User: What is the target, and where is the site?

Advisor: It is VapC, a bacterial ribonuclease. The site consists mostly of helices and loops, mixing hydrophobic and polar side chains. All structures and binding effects here are computed, not measured.

User: The binder is a nanobody, and both chains are numbered sequentially.

Target: MIVLDTNIVSEVMRPQPSASVLAWLNQQINHHLFITSVSIAEIGYGLRVLADGQRRKLLQSRFEQFIAQGFEYRILSFDNASARVYADIMGHRKEMGCPMSFPDAQIAAITRTHNSKLATRNIKDFQFCGLDLTNPFG

Starting binder: QVQLVESGGALVQPGGSLRLSCAASGFTLGGFGTRWYRQAPGKEREWVAGMNFLDDSTSYEDSVKGRFTISRDDARNTVYLQMNSLKPEDTAVYYCNVLFGNNYWGQGTQVTVSS

Folding the sequences together gives this model.
């Protein structure tokens, strides 16, 4: 089980994704790839702040299709169990002098709760969280 | 199941035009970024054009910019590549691609530009 952080999800949507990310995805044939509700919130907010109208509605519909068809709703929630893991991660990061943003700590907590690997471009943003990290960018 | 099928490849003279189609079945293209790649004989597959699903922004490889146009028709579940002012170096098999948790490719369509 591999959890994709938000910037990996964004990369797969780009017109020209990184060749390294493409190669990495081809190697994951037998893996189940997951996203978090936090990434849905981040991307969903980006769509919500666009000008109101048919364009925004179209993009919101496209994003919903991406989740449904691309991930088959393989979405991990920030739930009661991960909230407790979040507290531990945030406490430890504060003790180390390396505070995290709320979204990153929530992603880290969800990932650790499921004993999963985290795919991220920003390896050092997730240090000291008790995670197995991989960078699809190389 | 999920399929991408390219069509519209042909033999054409230099300066000519073609429109390639990529028809999707088993899923809705409108929920994904879509891309065109090409592979010339003896070369690696190279990116040609792409469209971001969030804002429909487009991007093109430098050698095709101004000559090629990517577009889509959500009602037909199809992406197009309009290729104008074709040159012999555009000769390749053209593939459409949808990249997301799984990496989907079509079988390709042959474009040959020859006098």
């Amino acid at each position: 089980m591999i959890v994709l952080d938000t910037n990996i999800v964004s990369e797969v949507m780009r017109p020209q994704p990184s060749a390294s990310v493409l190669a990495w995805l081809n190697q994951q044939i037998n893996h189940h790839l997951f996203i978090t509700s936090v990434s849905i919130a981040e991307i969903g907010y980006g769509l919500r702040v666009l000008a109101d109208g048919q364009r925004r509605k179209l993009l919101q519909s496209r994003f919903e299709q991406f989740i449904a068809q691309g991930f088959e709703y393989r979405i991990l929630s920030f739930d009661n169990a991960s909230a407790r893991v979040y507290a531990d991660i945030m406490g430890h990061r504060k003790e180390m002098g390396c505070p995290m943003s709320f979204p990153d700590a929530q992603i880290a907590a969800i990932t650790r709760t499921h004993n999963s690997k985290l795919a991220t471009r920003n390896i050092k943003d997730f240090q000291f969280c008790g995670l197995d990290l991989t960078n699809p960018f190389g | 199941q999920v399929q991408l099928v390219e069509s519209g490849g042909a033999l054409v003279q230099p300066g000519g035009s073609l429109r390639l189609s990529c028809a999707a079945s088993g899923f809705t293209l409108g929920g994904f970024g879509t891309r065109w790649y090409r592979q010339a004989p003896g070369k690696e597959r190279e990116w040609v054009a792409g469209m971001n699903f969030l804002d429909d922004s487009t991007s093109y490889e430098d050698s095709v910019k101004g000559r090629f146009t990517i577009s889509r028709d959500d009602a037909r579940n199809t992406v197009y590549l309009q290729m104008n002012s074709l040159k012999p170096e555009d000769t390749a098999v053209y593939y459409c691609n949808v990249l997301f948790g799984n990496n989907y490719w079509g079988q390709g369509t042959q474009v040959t530009v020859s006098s």

What do the binder replacements T28S, G50M and D56E do together?

Advisor: They give a poorer predicted binder. CDR1 loses a methyl group and two CDR2 side chains grow, but neither design has a reliable pose to explain the result. The start remains the baseline.

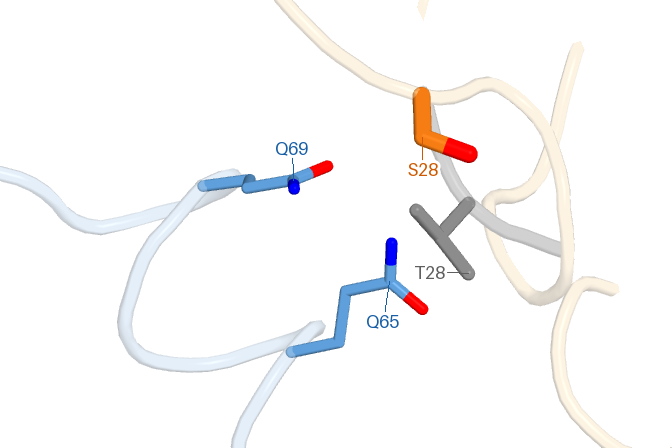
T28S near target Gln65 and Gln69, with the old side chain gray, the new one orange and target residues blue. Here and below, any dashes link polar atoms that lie close in one sampled model; a bond that most other predictions lack is treated as absent in the text.

User: What about G30F, F32Y and D55N?

Advisor: This variant is predicted to bind worse and is dropped. It adds a ring and a hydroxyl to CDR1 and removes a CDR2 charge, with placement still uncertain.

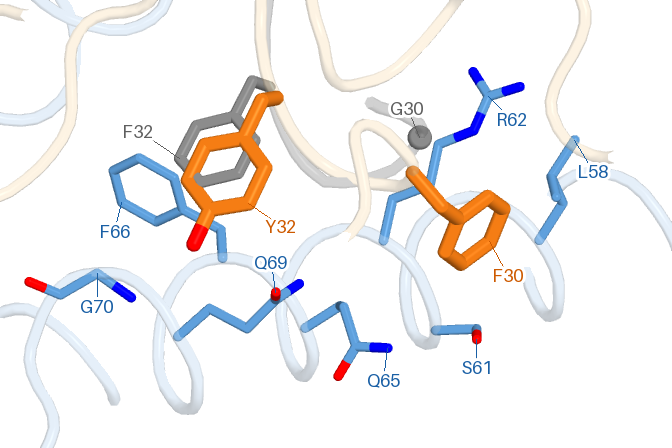
F32Y and G30F near target Arg62, Gln65 and Phe66.

User: And G31Q alone?

Advisor: Predicted binding is about the same. The polar CDR1 side chain yields no dependable pose, so the baseline stands.

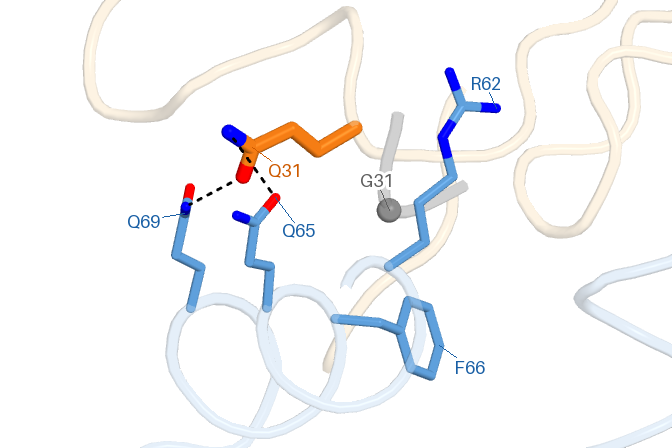
G31Q near target Arg62 and Gln65.

User: How do G30Y and G50L fare?

Advisor: The result is a poorer predicted binder. Enlarging these CDR1 and CDR2 glycines leaves the pose unresolved, and both revert.

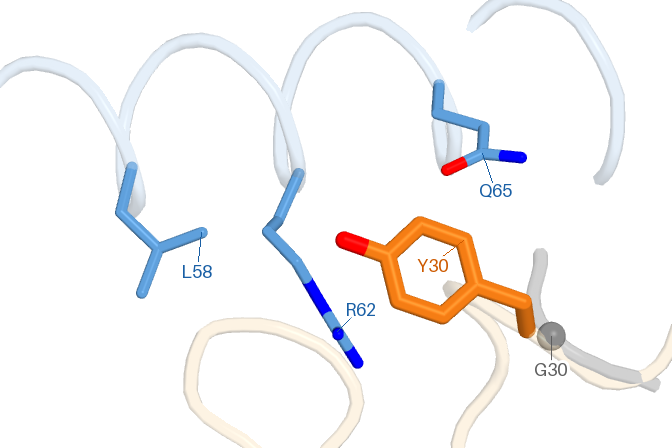
G30Y near target Leu58, Arg62 and Gln65, with the old binder overlaid on the new pose.

User: What happens with L29V, G30S and L99F?

Advisor: The design is predicted to bind far better and becomes the baseline. A credible pose emerges, with CDR3's Phe99 against target Val12, Leu25, Leu33, Phe66 and Phe71. In CDR1, Ser30's backbone hydrogen-bonds to target Arg62, while Val29 makes no lasting contact. An aromatic ring plausibly suits that hydrophobic patch, though the three replacements share the credit.

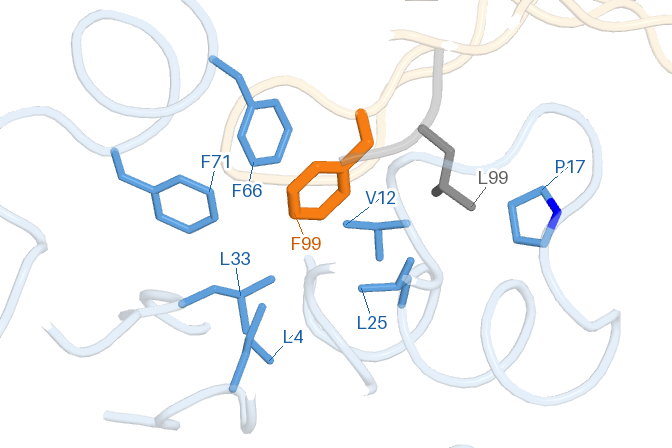
L99F among target Val12, Leu25, Leu33, Phe66 and Phe71.

User: Then D55T with F99M?

Advisor: That makes a far poorer predicted binder, so neither stays. CDR2's Asp55 forms a salt bridge with target Arg55, which Thr55 only grazes. Met99 keeps target Val12 and Leu25 but trades Leu33, Phe66 and Phe71 for Pro17 and Leu22. A flexible chain may fill the patch less well than a ring, but either replacement could be responsible.

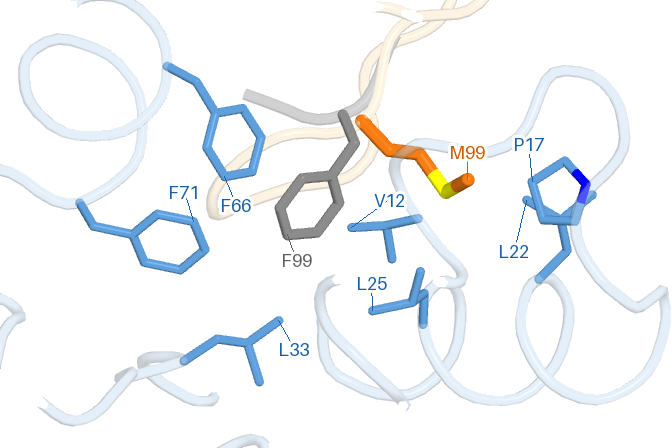
F99M near target Val12, Leu25, Phe66 and Phe71.

User: What does N103L do?

Advisor: It gives a better predicted binder and is carried forward. In CDR3, Asn103 touches target Leu25 and hydrogen-bonds to Asn26. Leu103 gives up that bond and rests against Leu22, Leu25 and Asn26, suggesting that this helix prefers a nonpolar partner. Binder Asn102 also gains hydrogen bonds to the backbone of target Gln28 and His31.

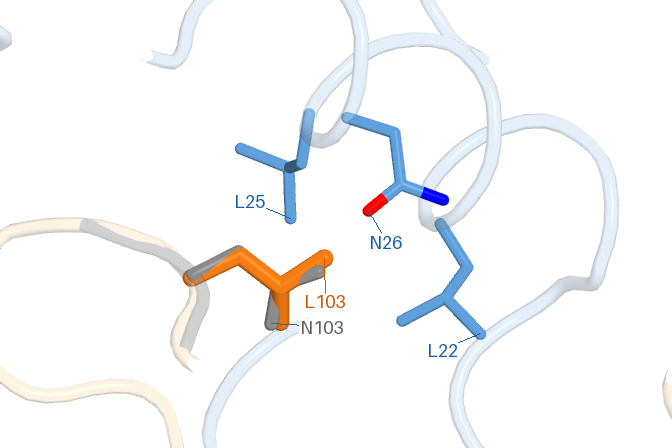
N103L beside target Leu22, Leu25 and Asn26.

User: How about S30Q, D55N and G101D?

Advisor: The variant is predicted to bind far worse. In the baseline, which stays, the backbones of binder Ser30 and Gly101 bond to target Arg62 and Arg74, and binder Asp55 pairs with Arg55. The variant has no trustworthy pose, so the cause is unclear.

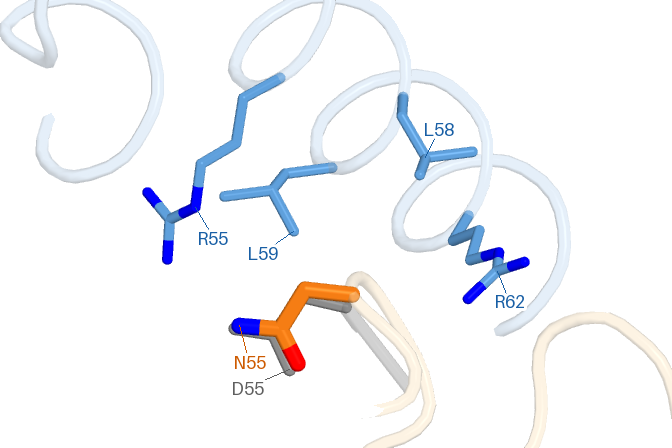
D55N near target Arg55 and Arg62, with the variant overlaid on the earlier pose.

User: And G31A?

Advisor: Predicted binding hardly changes, so glycine stays. Binder Gly31 brushes target Arg62 and Gln65, whereas alanine's methyl settles against Gln65. Binder Thr28 gains bonds to target Gln69, but binder Leu54 loses packing, perhaps offsetting the gain.

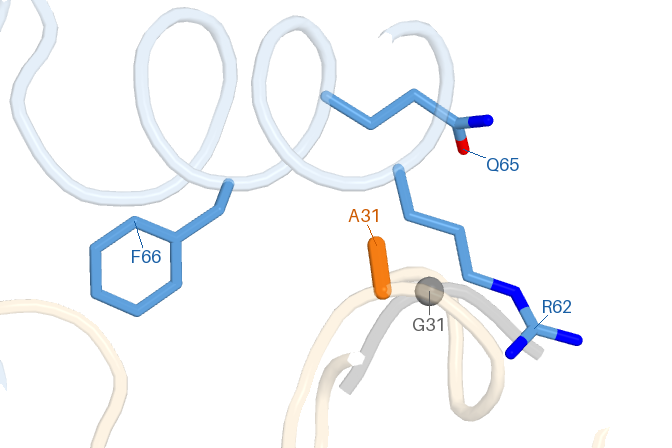
G31A near target Arg62, Gln65 and Phe66.

User: What comes of F53L?

Advisor: The design is predicted to bind better and becomes the baseline. CDR2's Phe53 lies against target Met13, Arg62, Phe63 and Phe66, with a backbone bond to Met13. Leu53 keeps the packing on Met13 and Phe66, and its backbone bonds to Arg62. A smaller hydrophobic side chain may fit more easily, though the contacts alone do not explain the gain.

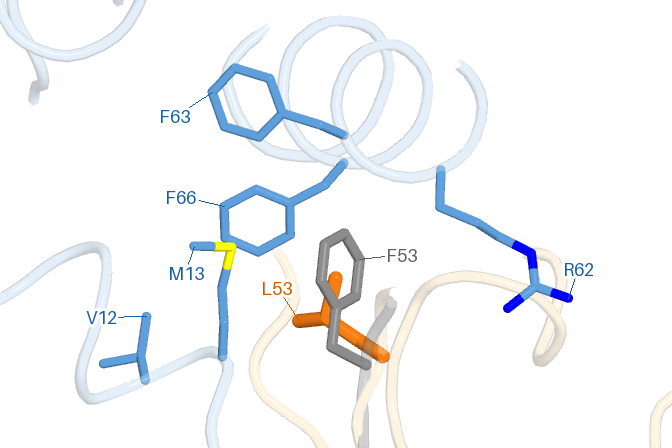
F53L near target Met13, Arg62 and Phe66.

User: What about G33A with F100V?

Advisor: Together they make a better predicted binder, and both are kept. In CDR1, Ala33 reaches target Met13, where glycine has no stable contact. In CDR3, Val100 retains phenylalanine's contact with target Gln69 but leaves Gly70. Binder Thr28 and Ser30 gain hydrogen bonds to Gln69 and Gln65, while binder Leu54 loses Arg62. CDR1 may sit more snugly, but neither replacement is tested alone.

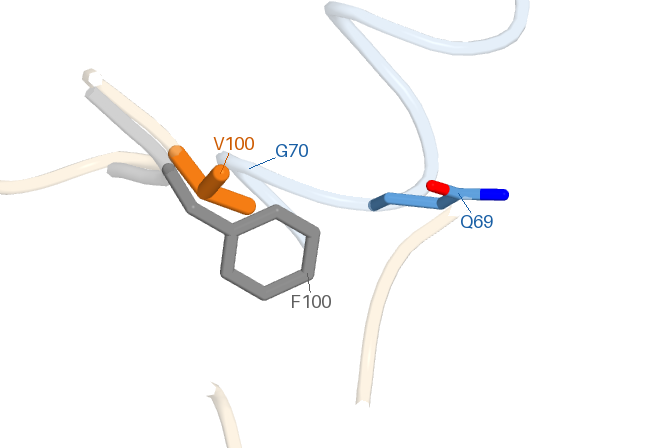
F100V beside target Gln69 and Gly70.

User: And A33F with G101D?

Advisor: This is a far poorer predicted binder, and the baseline holds. Binder Phe33 touches target Met13 as alanine does. Asp101 turns glycine's glancing contacts into packing on target Gly70 and a salt bridge with Arg74, while framework Trp105 loses target Leu22. Crowding or the loss of glycine's flexibility might outweigh the new charge pair.

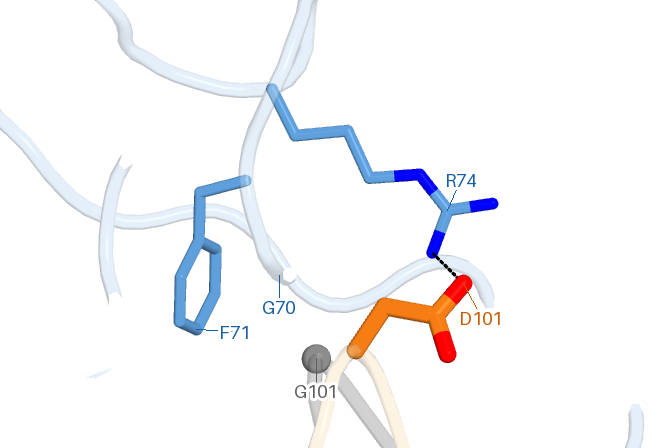
G101D near target Gly70, Phe71 and Arg74.

User: How does the trial of F32Y and R35Y go?

Advisor: The CDR1 pair is predicted to bind far worse and is discarded. Tyr35 preserves arginine's bonds to the backbone of target Val12 and Arg14 and its packing on Pro15 and Pro17. Tyr32 keeps Phe66 and Gln69 but swaps packing on Gln65 for a bond to its backbone. Binder Thr28, Ser30 and Gly31 each lose a hydrogen bond, so the loop may be displaced.

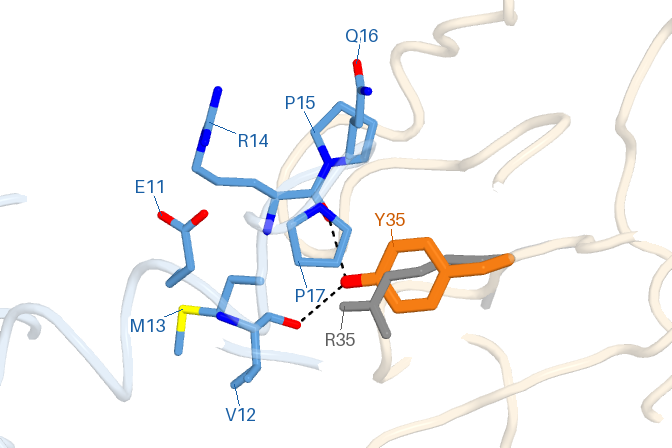
R35Y near target Val12, Arg14, Pro15 and Pro17.

User: What does R35L do alone?

Advisor: It is predicted to bind worse, so arginine stays. Leucine still touches target Pro15 and Pro17, but its side chain cannot hydrogen-bond to the backbone of Val12 and Arg14. That loss probably contributes, and binder Leu53 also stops packing against target Arg62.

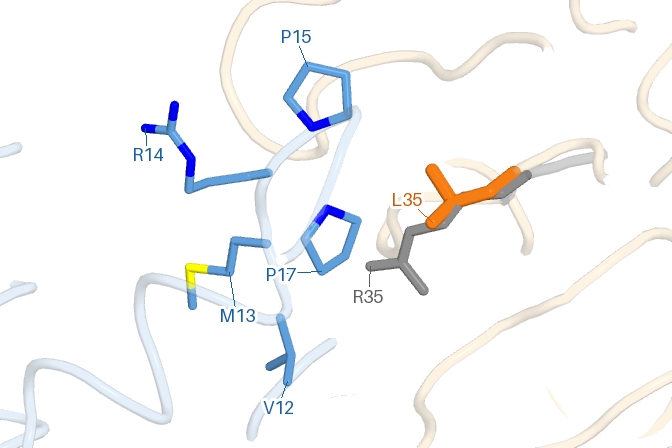
R35L near target Val12, Arg14, Pro15 and Pro17.

User: What about G31A on this baseline?

Advisor: Predicted binding is essentially level, and glycine remains. Ala31 exchanges glycine's backbone bond to target Gln65 for packing on Arg62 and Gln65, while binder Ser30 loses its Gln65 bond. The trade appears even.

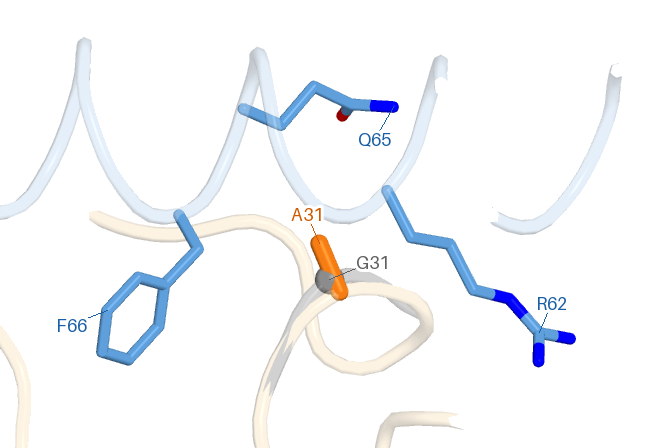
G31A beside target Arg62, Gln65 and Phe66.

User: And S57D?

Advisor: The variant is predicted to bind about as well and is not adopted. Neither side chain at this CDR2 position holds a target contact. Binder Asp56 gains a salt bridge with target Arg55, while binder Ser30 loses its bond to Arg62.

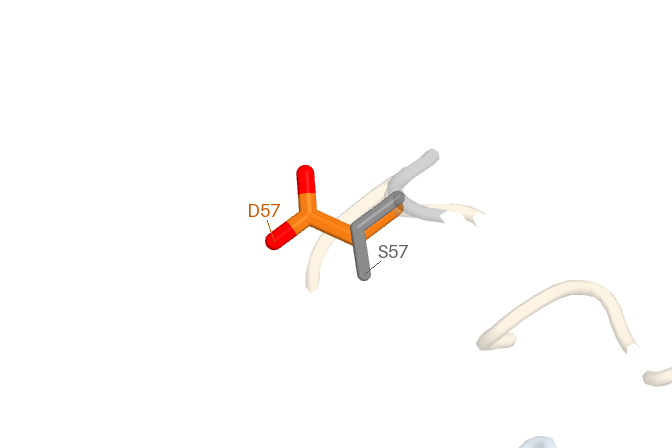
S57D, with no target residue close enough to draw.

User: What happens with L53I and D55G?

Advisor: Predicted binding stays much the same, as does the baseline. Binder Ile53 leaves target Met13 and Phe66, touching Leu59 and Arg62 instead. Gly55 loses the backbone bond to target Arg55, and binder Asp56 loses its salt bridge with Arg62. New packing by binder Leu54 on target Arg55 and Leu58 may compensate.

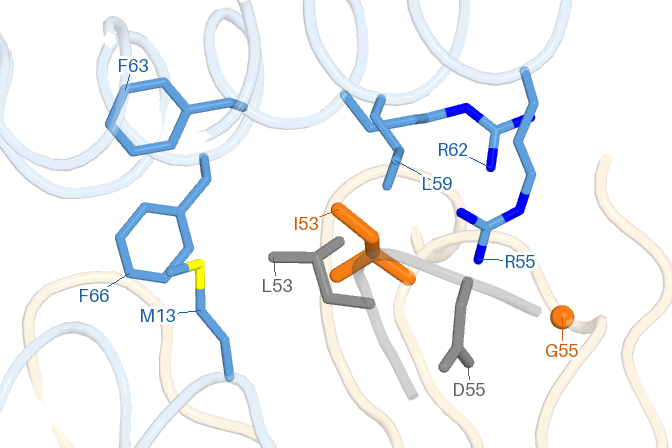
L53I and D55G near target Met13, Arg55, Leu59 and Arg62.

User: Which design is best overall?

Advisor: The one carrying L29V, G30S, G33A, F53L, L99F, F100V and N103L. It is a far better predicted binder than the start, with a confidently modelled interface.

Final binder: QVQLVESGGALVQPGGSLRLSCAASGFTVSGFATRWYRQAPGKEREWVAGMNLLDDSTSYEDSVKGRFTISRDDARNTVYLQMNSLKPEDTAVYYCNVFVGNLYWGQGTQVTVSS

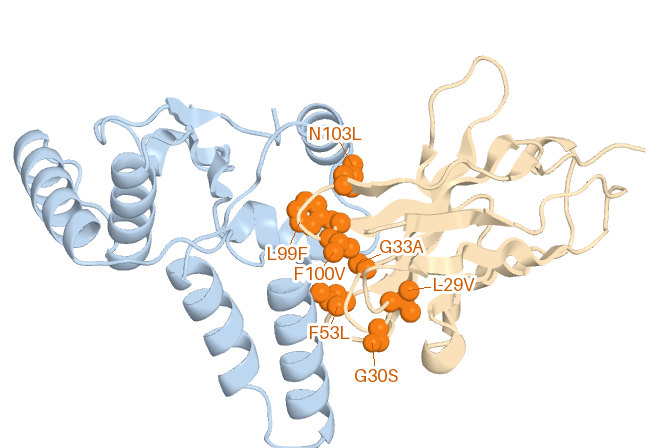
The final complex, with the target pale blue, the binder pale orange and side chains that differ from the start as orange spheres.

User: So what does this target want from a binder?

Advisor: The predictions favor hydrophobic packing bordered by hydrogen bonds. Binder Phe99 covers the patch around target Val12, Leu25 and Phe66, Leu103 meets the helix bearing Leu22, and Leu53 and a small Ala33 meet Met13. Binder Arg35 bonds to the target backbone, while Thr28, Ser30 and Gly31 engage target Arg62, Gln65 and Gln69 alongside binder Phe32.

The predictions disfavor leucine at binder position 35. Methionine at 99, phenylalanine at 33, tyrosine at 32 or 35 and aspartate at 101 also warrant caution, though each appears only in combinations. Binder positions 31 and 57 tolerate the replacements tried, and an extra salt bridge does not by itself ensure better predicted binding.